# Shaping a minibinder against a heme NO-binding domain

The target is a heme NO-binding domain-containing protein from Bacteroidota, and the binder is a 70-residue minibinder.

Target sequence: MKDETRVHGSIFFLLKKFIDHSFPAGTWETFLQEAGAEPDFEMTQNYPLAEISAILKVASRHTGKPANELKEAFGEYLVPDLFQLYGSYLRPEWKTYDVLMYTEKIMHGAVRKLNSTANPPILNVTAVSDELMFVDYFSKRRMGSLAVGIIKGIARYYNEYDKISVIPTTDPDAERVQIRLEFK

Starting design: GDDDEEEEERNAIIFFFVYLYAFLMGMPLEEIYALARAVAEEEADSPEEAERIARRLERLTREAQRKLGQ

Predicted starting complex, target first:
Amino acid sequence: MKDETRVHGSIFFLLKKFIDHSFPAGTWETFLQEAGAEPDFEMTQNYPLAEISAILKVASRHTGKPANELKEAFGEYLVPDLFQLYGSYLRPEWKTYDVLMYTEKIMHGAVRKLNSTANPPILNVTAVSDELMFVDYFSKRRMGSLAVGIIKGIARYYNEYDKISVIPTTDPDAERVQIRLEFK
Amino acid sequence: GDDDEEEEERNAIIFFFVYLYAFLMGMPLEEIYALARAVAEEEADSPEEAERIARRLERLTREAQRKLGQ
């Protein structure tokens, strides 16, 4: 069965930026060729998720690093760009905990409405205490390590990288992934 | 005035979290737009306001795409 799961083209553009930042000149083109991926992409189009996975598998082979480690690093890399675009409107007293809690608050109802018609992926955030939070990831895209990386990137943005443990407690390549956060 | 600035701040916050969610979940473009509209409908006090929010989010999306393409 062909993989019909697709992602927005901006992810490819950002992946290219990540590879260009992290590796010597010409590496992106090499990874595309070895992965059999399309050499050109458009920001406004959707592309098969399998192409992202193929590029990351090639990168894993060249670096000797597990693909999940590369996905986390990519996720961390994405966060400054997001904050550069729209972060200035966030409340200045917010930190990582607040951003994650507000994600649940604002997105919960909208995602549930779409689930009846579009079956979007689901992210649940549960604050057990000021020191303990669970982020539960449910997606056919199986991008749990990217989510872990993004959470770590948010922590880095707020100078909390060393103060927050972010650990997937289940298989990060599964459709359902539990991520445990401990705030010190 | 004040209402316009508060509305613009609210819209930018909504946009930040829609995109944060979309990045976390690897969502395609049409799902991002559907999600943005669903959030606008939940945040608005009237259908007219929801449509105004949704149009603003679409404009912000186009602006973000231009900036990311630089």

The binder's first helix supplies most of the interface, setting F16, F17, Y21 and L24 against a largely hydrophobic surface. The following loop lies near the target's N46 and R141, helix 2 rests on the target's A110, and helix 3 reaches the target's L85 and Y86.

All structures and binding effects here are computed, not measured. Each step changes the parent, meaning the best design so far, and is compared with it. Changes always name binder residues.

## Step 1: Y19F + M25A

Binding after Y19F + M25A is predicted to be reduced. The binder's F19 gains packing on the target's L82 and Y86. However, M25 lay against the target's P121, I122, L123 and Y137, and alanine packs only on P121. Lost hydrophobic contact may outweigh the gain, though the changes are not separated here.

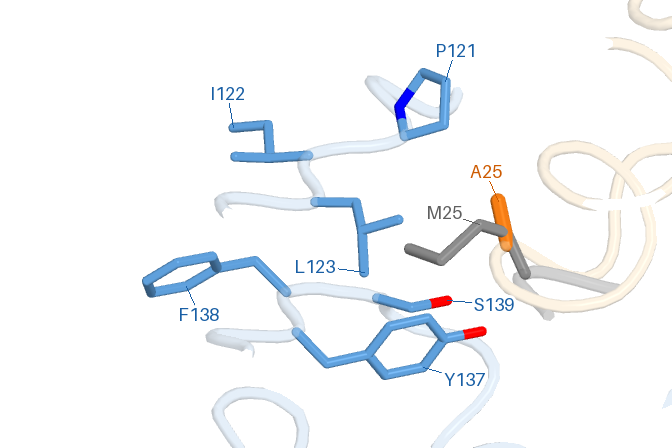
M25A beside the target's P121, I122, L123 and Y137, with the old side chain gray, the new one orange and target residues blue. Throughout, dashed lines are the polar contacts of just the one model drawn; only those that persist from model to model count as bonds in the text.

## Step 2: E30Y

When E30Y is introduced, the modelled complex is about as tight as before. Glutamate's hydrogen bond to the target's N46 gives way to a glancing contact, suggesting that this bond contributes little.

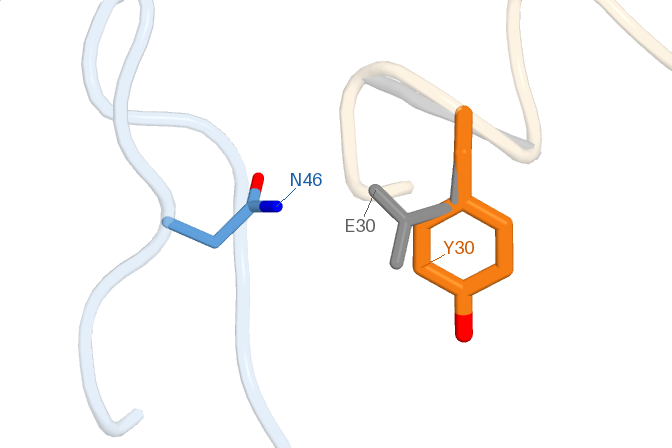
E30Y beside the target's N46.

## Step 3: A64V + L68F

A64V + L68F leaves the binder's predicted hold essentially as it was. On helix 3, phenylalanine extends the packing from the target's L85 to L14 and D81, while valine only grazes the target's Y86, where alanine had packed. Gain and loss may cancel.

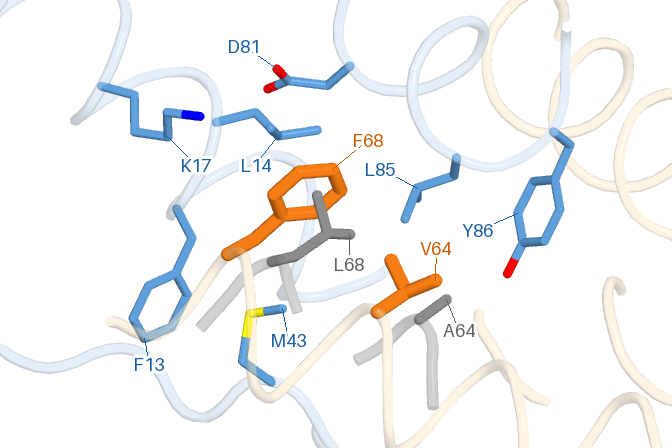
A64V + L68F with the target's L14, M43, D81, L85 and Y86.

## Step 4: P28L

Predicted affinity after P28L stands level with the parent's. The loop leucine adds the target's R6 and V7 to proline's contact with N46, but the binder's neighboring L29 loses a backbone hydrogen bond, possibly offsetting that gain.

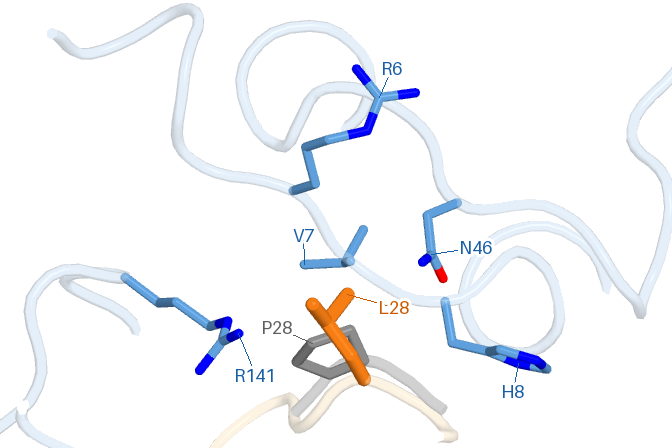
P28L near the target's R6, V7 and N46.

## Step 5: M25F

For M25F, the computation gives tighter binding. At the end of helix 1, phenylalanine keeps methionine's packing on the target's P121, I122, L123 and Y137 and also reaches S139. The binder's L24 gains a backbone hydrogen bond to the target's Y137. A broad, rigid ring probably fills this site better, consistent with the poorer alanine variant in step 1. M25F is carried forward.

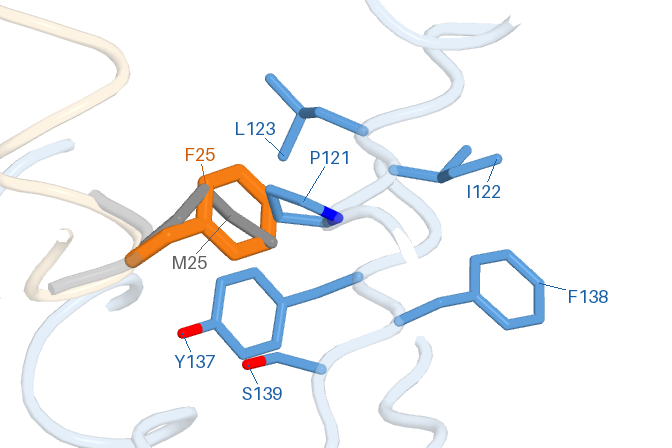
M25F against the target's P121, I122, L123, Y137 and S139.

## Step 6: F16Q

Predicted binding after F16Q is sharply reduced. The helix 1 phenylalanine packed among the target's L82, F83, Y86, G87 and L90. Glutamine instead meets the target's Y102 and I106 and hydrogen-bonds to T103, indicating a shifted pose. A polar amide seems unable to replace the ring as a hydrophobic anchor.

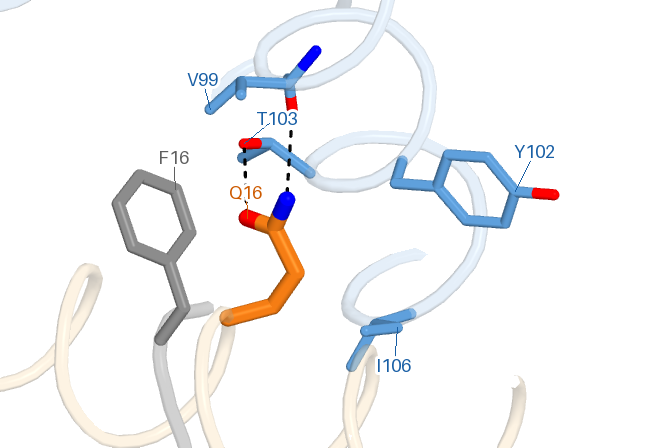
F16Q near the target's Y102, T103 and I106, with the old binder laid onto the new pose.

## Step 7: E31H + E43W + L68F

With E31H + E43W + L68F, the modelled complex is weaker. Tryptophan packs on the target's I106 and phenylalanine reaches the target's L14, but histidine trades a salt bridge with the target's R141 for contact with A118. The binder's I14, F16 and F17 also lose some packing. The lost charge pair is one plausible cause among several.

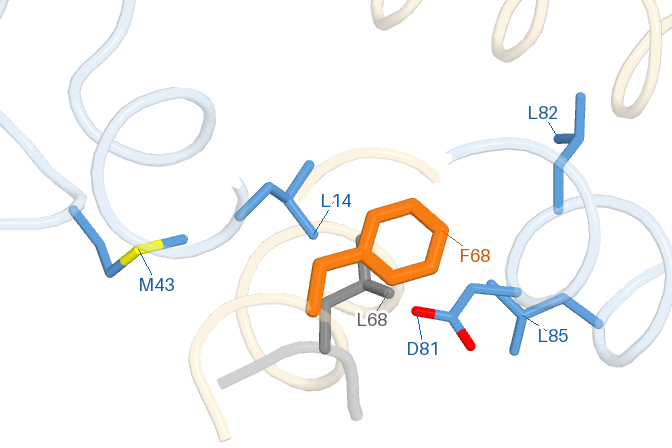
L68F beside the target's L14, D81 and L85.

## Step 8: G26V + P28T

G26V + P28T tightens the binder's predicted hold. Glycine only skimmed the target, whereas valine packs on the target's V7, I11 and M143 and makes a backbone hydrogen bond to R141. Threonine sits against the target's V7 and N46. Filling a hydrophobic gap beside the loop is a reasonable explanation, but the credit belongs to the pair. Both changes are kept.

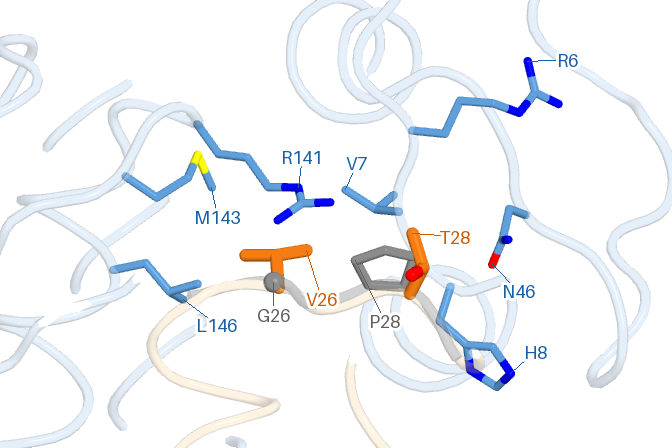
G26V + P28T among the target's V7, N46, R141 and M143.

## Step 9: Y33R

Affinity after Y33R is predicted to match the parent's. Neither side chain at this helix 2 position makes steady contact with the target, which probably explains the tolerance.

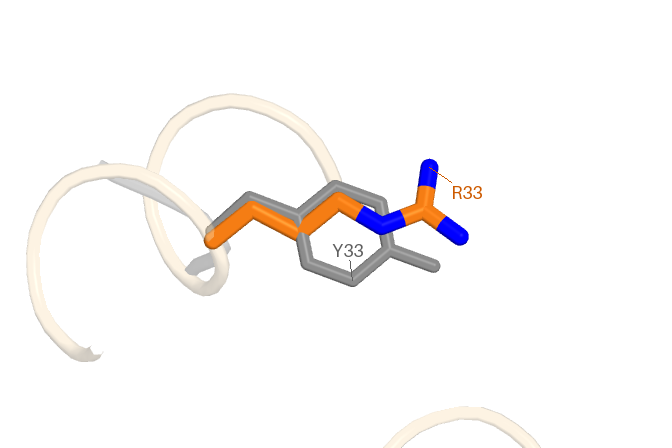
Y33R, with no target residue close enough to be drawn.

## Step 10: E9R + A12K + Y19F

Tighter binding is computed for E9R + A12K + Y19F. Early in helix 1, arginine adds a hydrogen bond to the backbone of the target's Y89, and lysine adds another to the same residue. Such long side chains can lie along an aromatic ring while offering a donor at the tip. The binder's F19 packs on the target's L85, although F16 loses some packing. Individual contributions are unresolved, and all three changes pass into the parent.

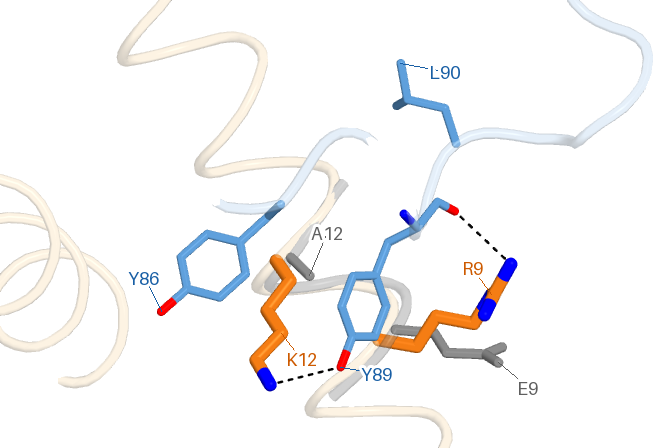
E9R + A12K near the target's Y86, Y89 and L90.

## Step 11: A44M + Q65L

Binding after A44M + Q65L is predicted to fall steeply. On helix 3, leucine cannot keep glutamine's hydrogen bond to the backbone of the target's M43. Loop position 44 has no steady target contact with either side chain. The binder's K12 also loses its bond to the target's Y89. This step alone cannot assign the loss to either change.

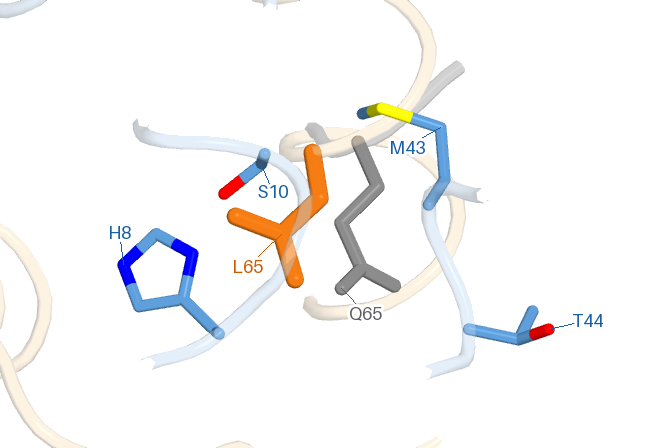
Q65L near the target's H8, S10 and M43.

## Step 12: E43D + L68R

When E43D + L68R is introduced, the predicted complex is much weaker. Aspartate loses a marginal contact with the target's I106, and arginine packs on the target's M43 as leucine did. The binder's K12 again loses its hydrogen bond. Charge may be unwelcome beside methionine, but the local contacts hardly explain so large a drop.

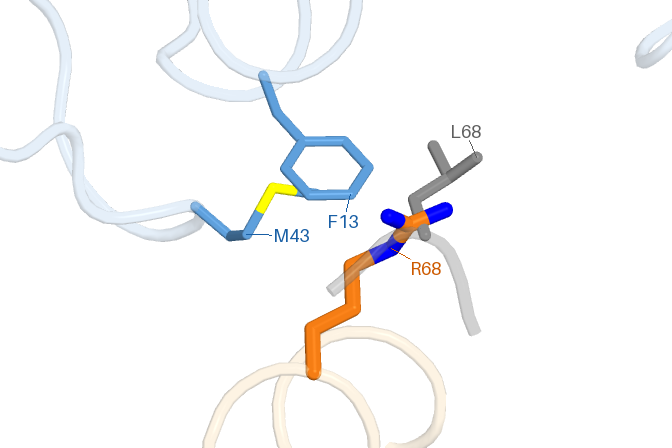
L68R near the target's F13 and M43, with the old binder laid onto the new pose.

## Step 13: I14L + E43Q + R59E

I14L + E43Q + R59E leaves the modelled hold about the same. Leucine preserves isoleucine's packing on the target's I106, and neither other new residue makes steady contact. A conservative swap and two peripheral changes appear to disturb little.

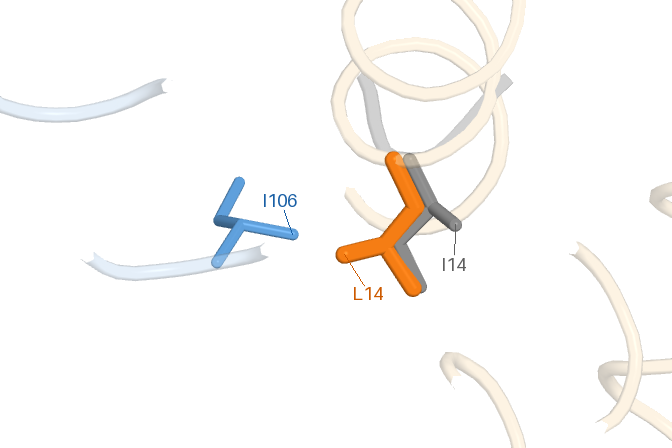
I14L against the target's I106.

## Step 14: F17V + V26I + Q65N

Predicted affinity after F17V + V26I + Q65N stands below the parent's. Valine at 17 loses the ring's reach to the target's L90, W94 and V99. Isoleucine at 26 retains hydrophobic packing but lacks the backbone bond to the target's R141, and the shorter asparagine no longer bonds to the target's M43. Any of these losses could contribute.

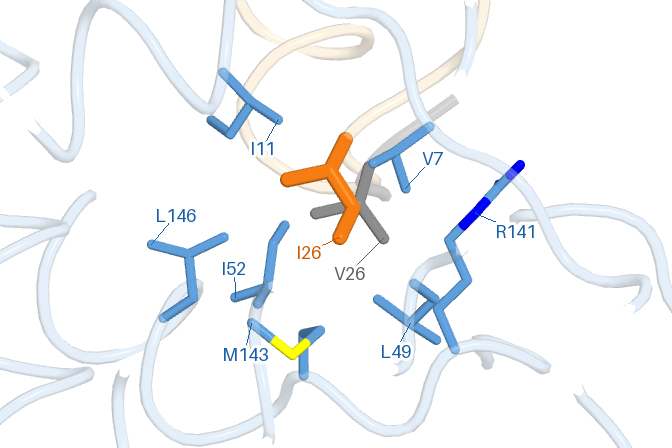
V26I among the target's V7, I11, L49, R141 and M143.

## Step 15: R9Y + L35F + L68K

For R9Y + L35F + L68K, the computation gives far weaker binding. Tyrosine keeps the contacts with the target's Y89, phenylalanine adds the target's L114 and P121, and lysine still meets the target's M43. More packing evidently need not help. As in step 12, position 68 becomes charged and the binder's K12 loses its bond, but the cause remains uncertain.

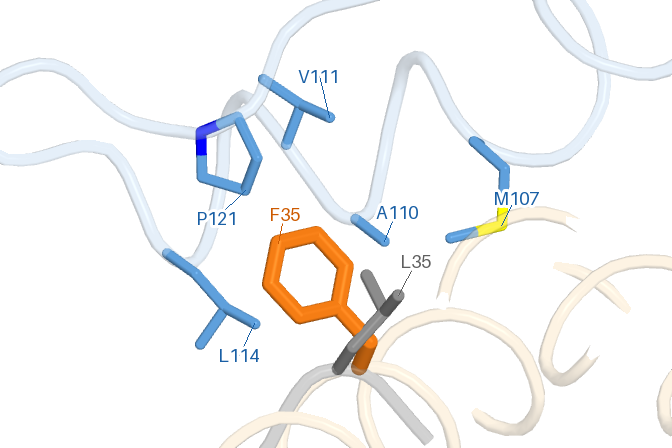
L35F against the target's M107, A110, V111, L114 and P121.

## Step 16: V18A + E31H + A38K

Predicted binding after V18A + E31H + A38K is greatly reduced. Alanine nearly withdraws from the target's M107, histidine gives up the salt bridge to the target's R141, and lysine puts a charge against the target's nonpolar A110 and L114. Each is chemically a plausible liability, and none is tested alone.

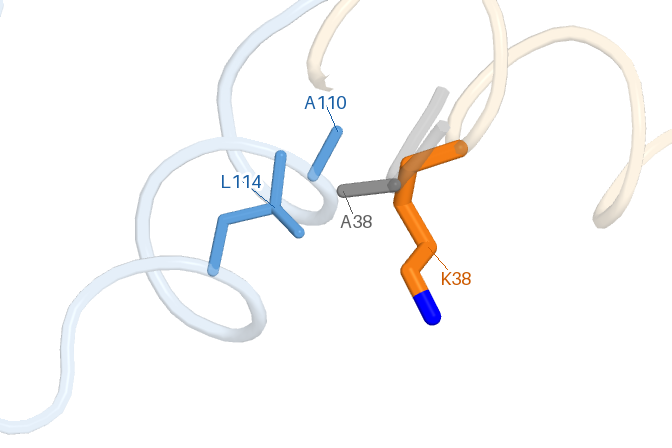
A38K beside the target's A110 and L114.

## Step 17: A44M

With A44M alone, the modelled complex is much weaker. Neither residue steadily touches the target, so direct contacts offer no explanation. The binder's K12 loses its bond to the target's Y89 and F19 moves from the target's L85 to Y86, perhaps because the bulkier loop residue alters how the helices sit. A44M could therefore account for the decline in step 11 without Q65L.

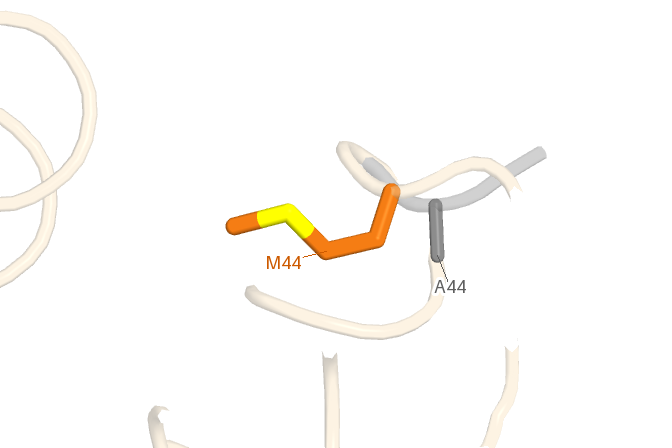
A44M, with no target residue close enough to be drawn.

## What this target wants

The best design comes from step 10 and carries E9R + A12K + Y19F + M25F + G26V + P28T. Its predicted binding is far better than the starting design's, and its interface is modelled with confidence.

Final design: GDDDEEEERRNKIIFFFVFLYAFLFVMTLEEIYALARAVAEEEADSPEEAERIARRLERLTREAQRKLGQ

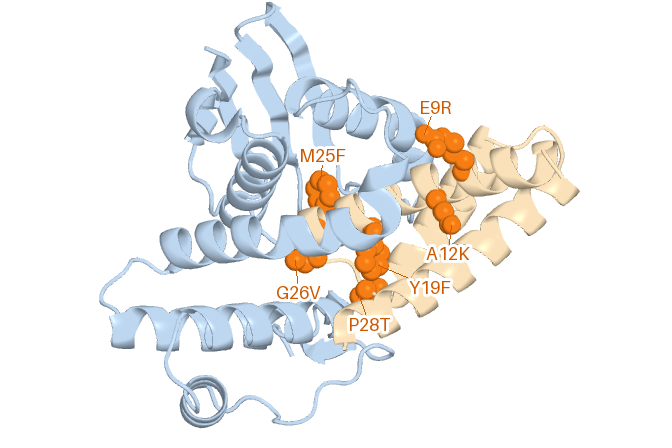
The final complex, with the target pale blue, the binder pale orange and side chains that differ from the start as orange spheres.

The predictions favor an aromatic face on binder helix 1: F16 against the target's F83 and L90, F17 reaching the target's W94 and Y102, and F25 against the target's P121, L123 and Y137. Single changes support the rings at 16 and 25. The binder's Y21, never varied, both packs and hydrogen-bonds at the target's P121 and L123.

Around this core, evidence from combined changes favors valine with threonine at binder positions 26 and 28, and long hydrogen-bond donors at 9 and 12, beside the target's Y89, together with phenylalanine at 19. It also favors retaining the binder's E31 opposite the target's R141. Binder positions 30 and 33 appear tolerant.

The predictions argue against a polar residue at 16 and methionine at 44, even though 44 lies off the interface. Less certainly, they disfavor shrinking the hydrophobic side chains at 17, 18 or 25 and placing a positive charge at 38 or 68.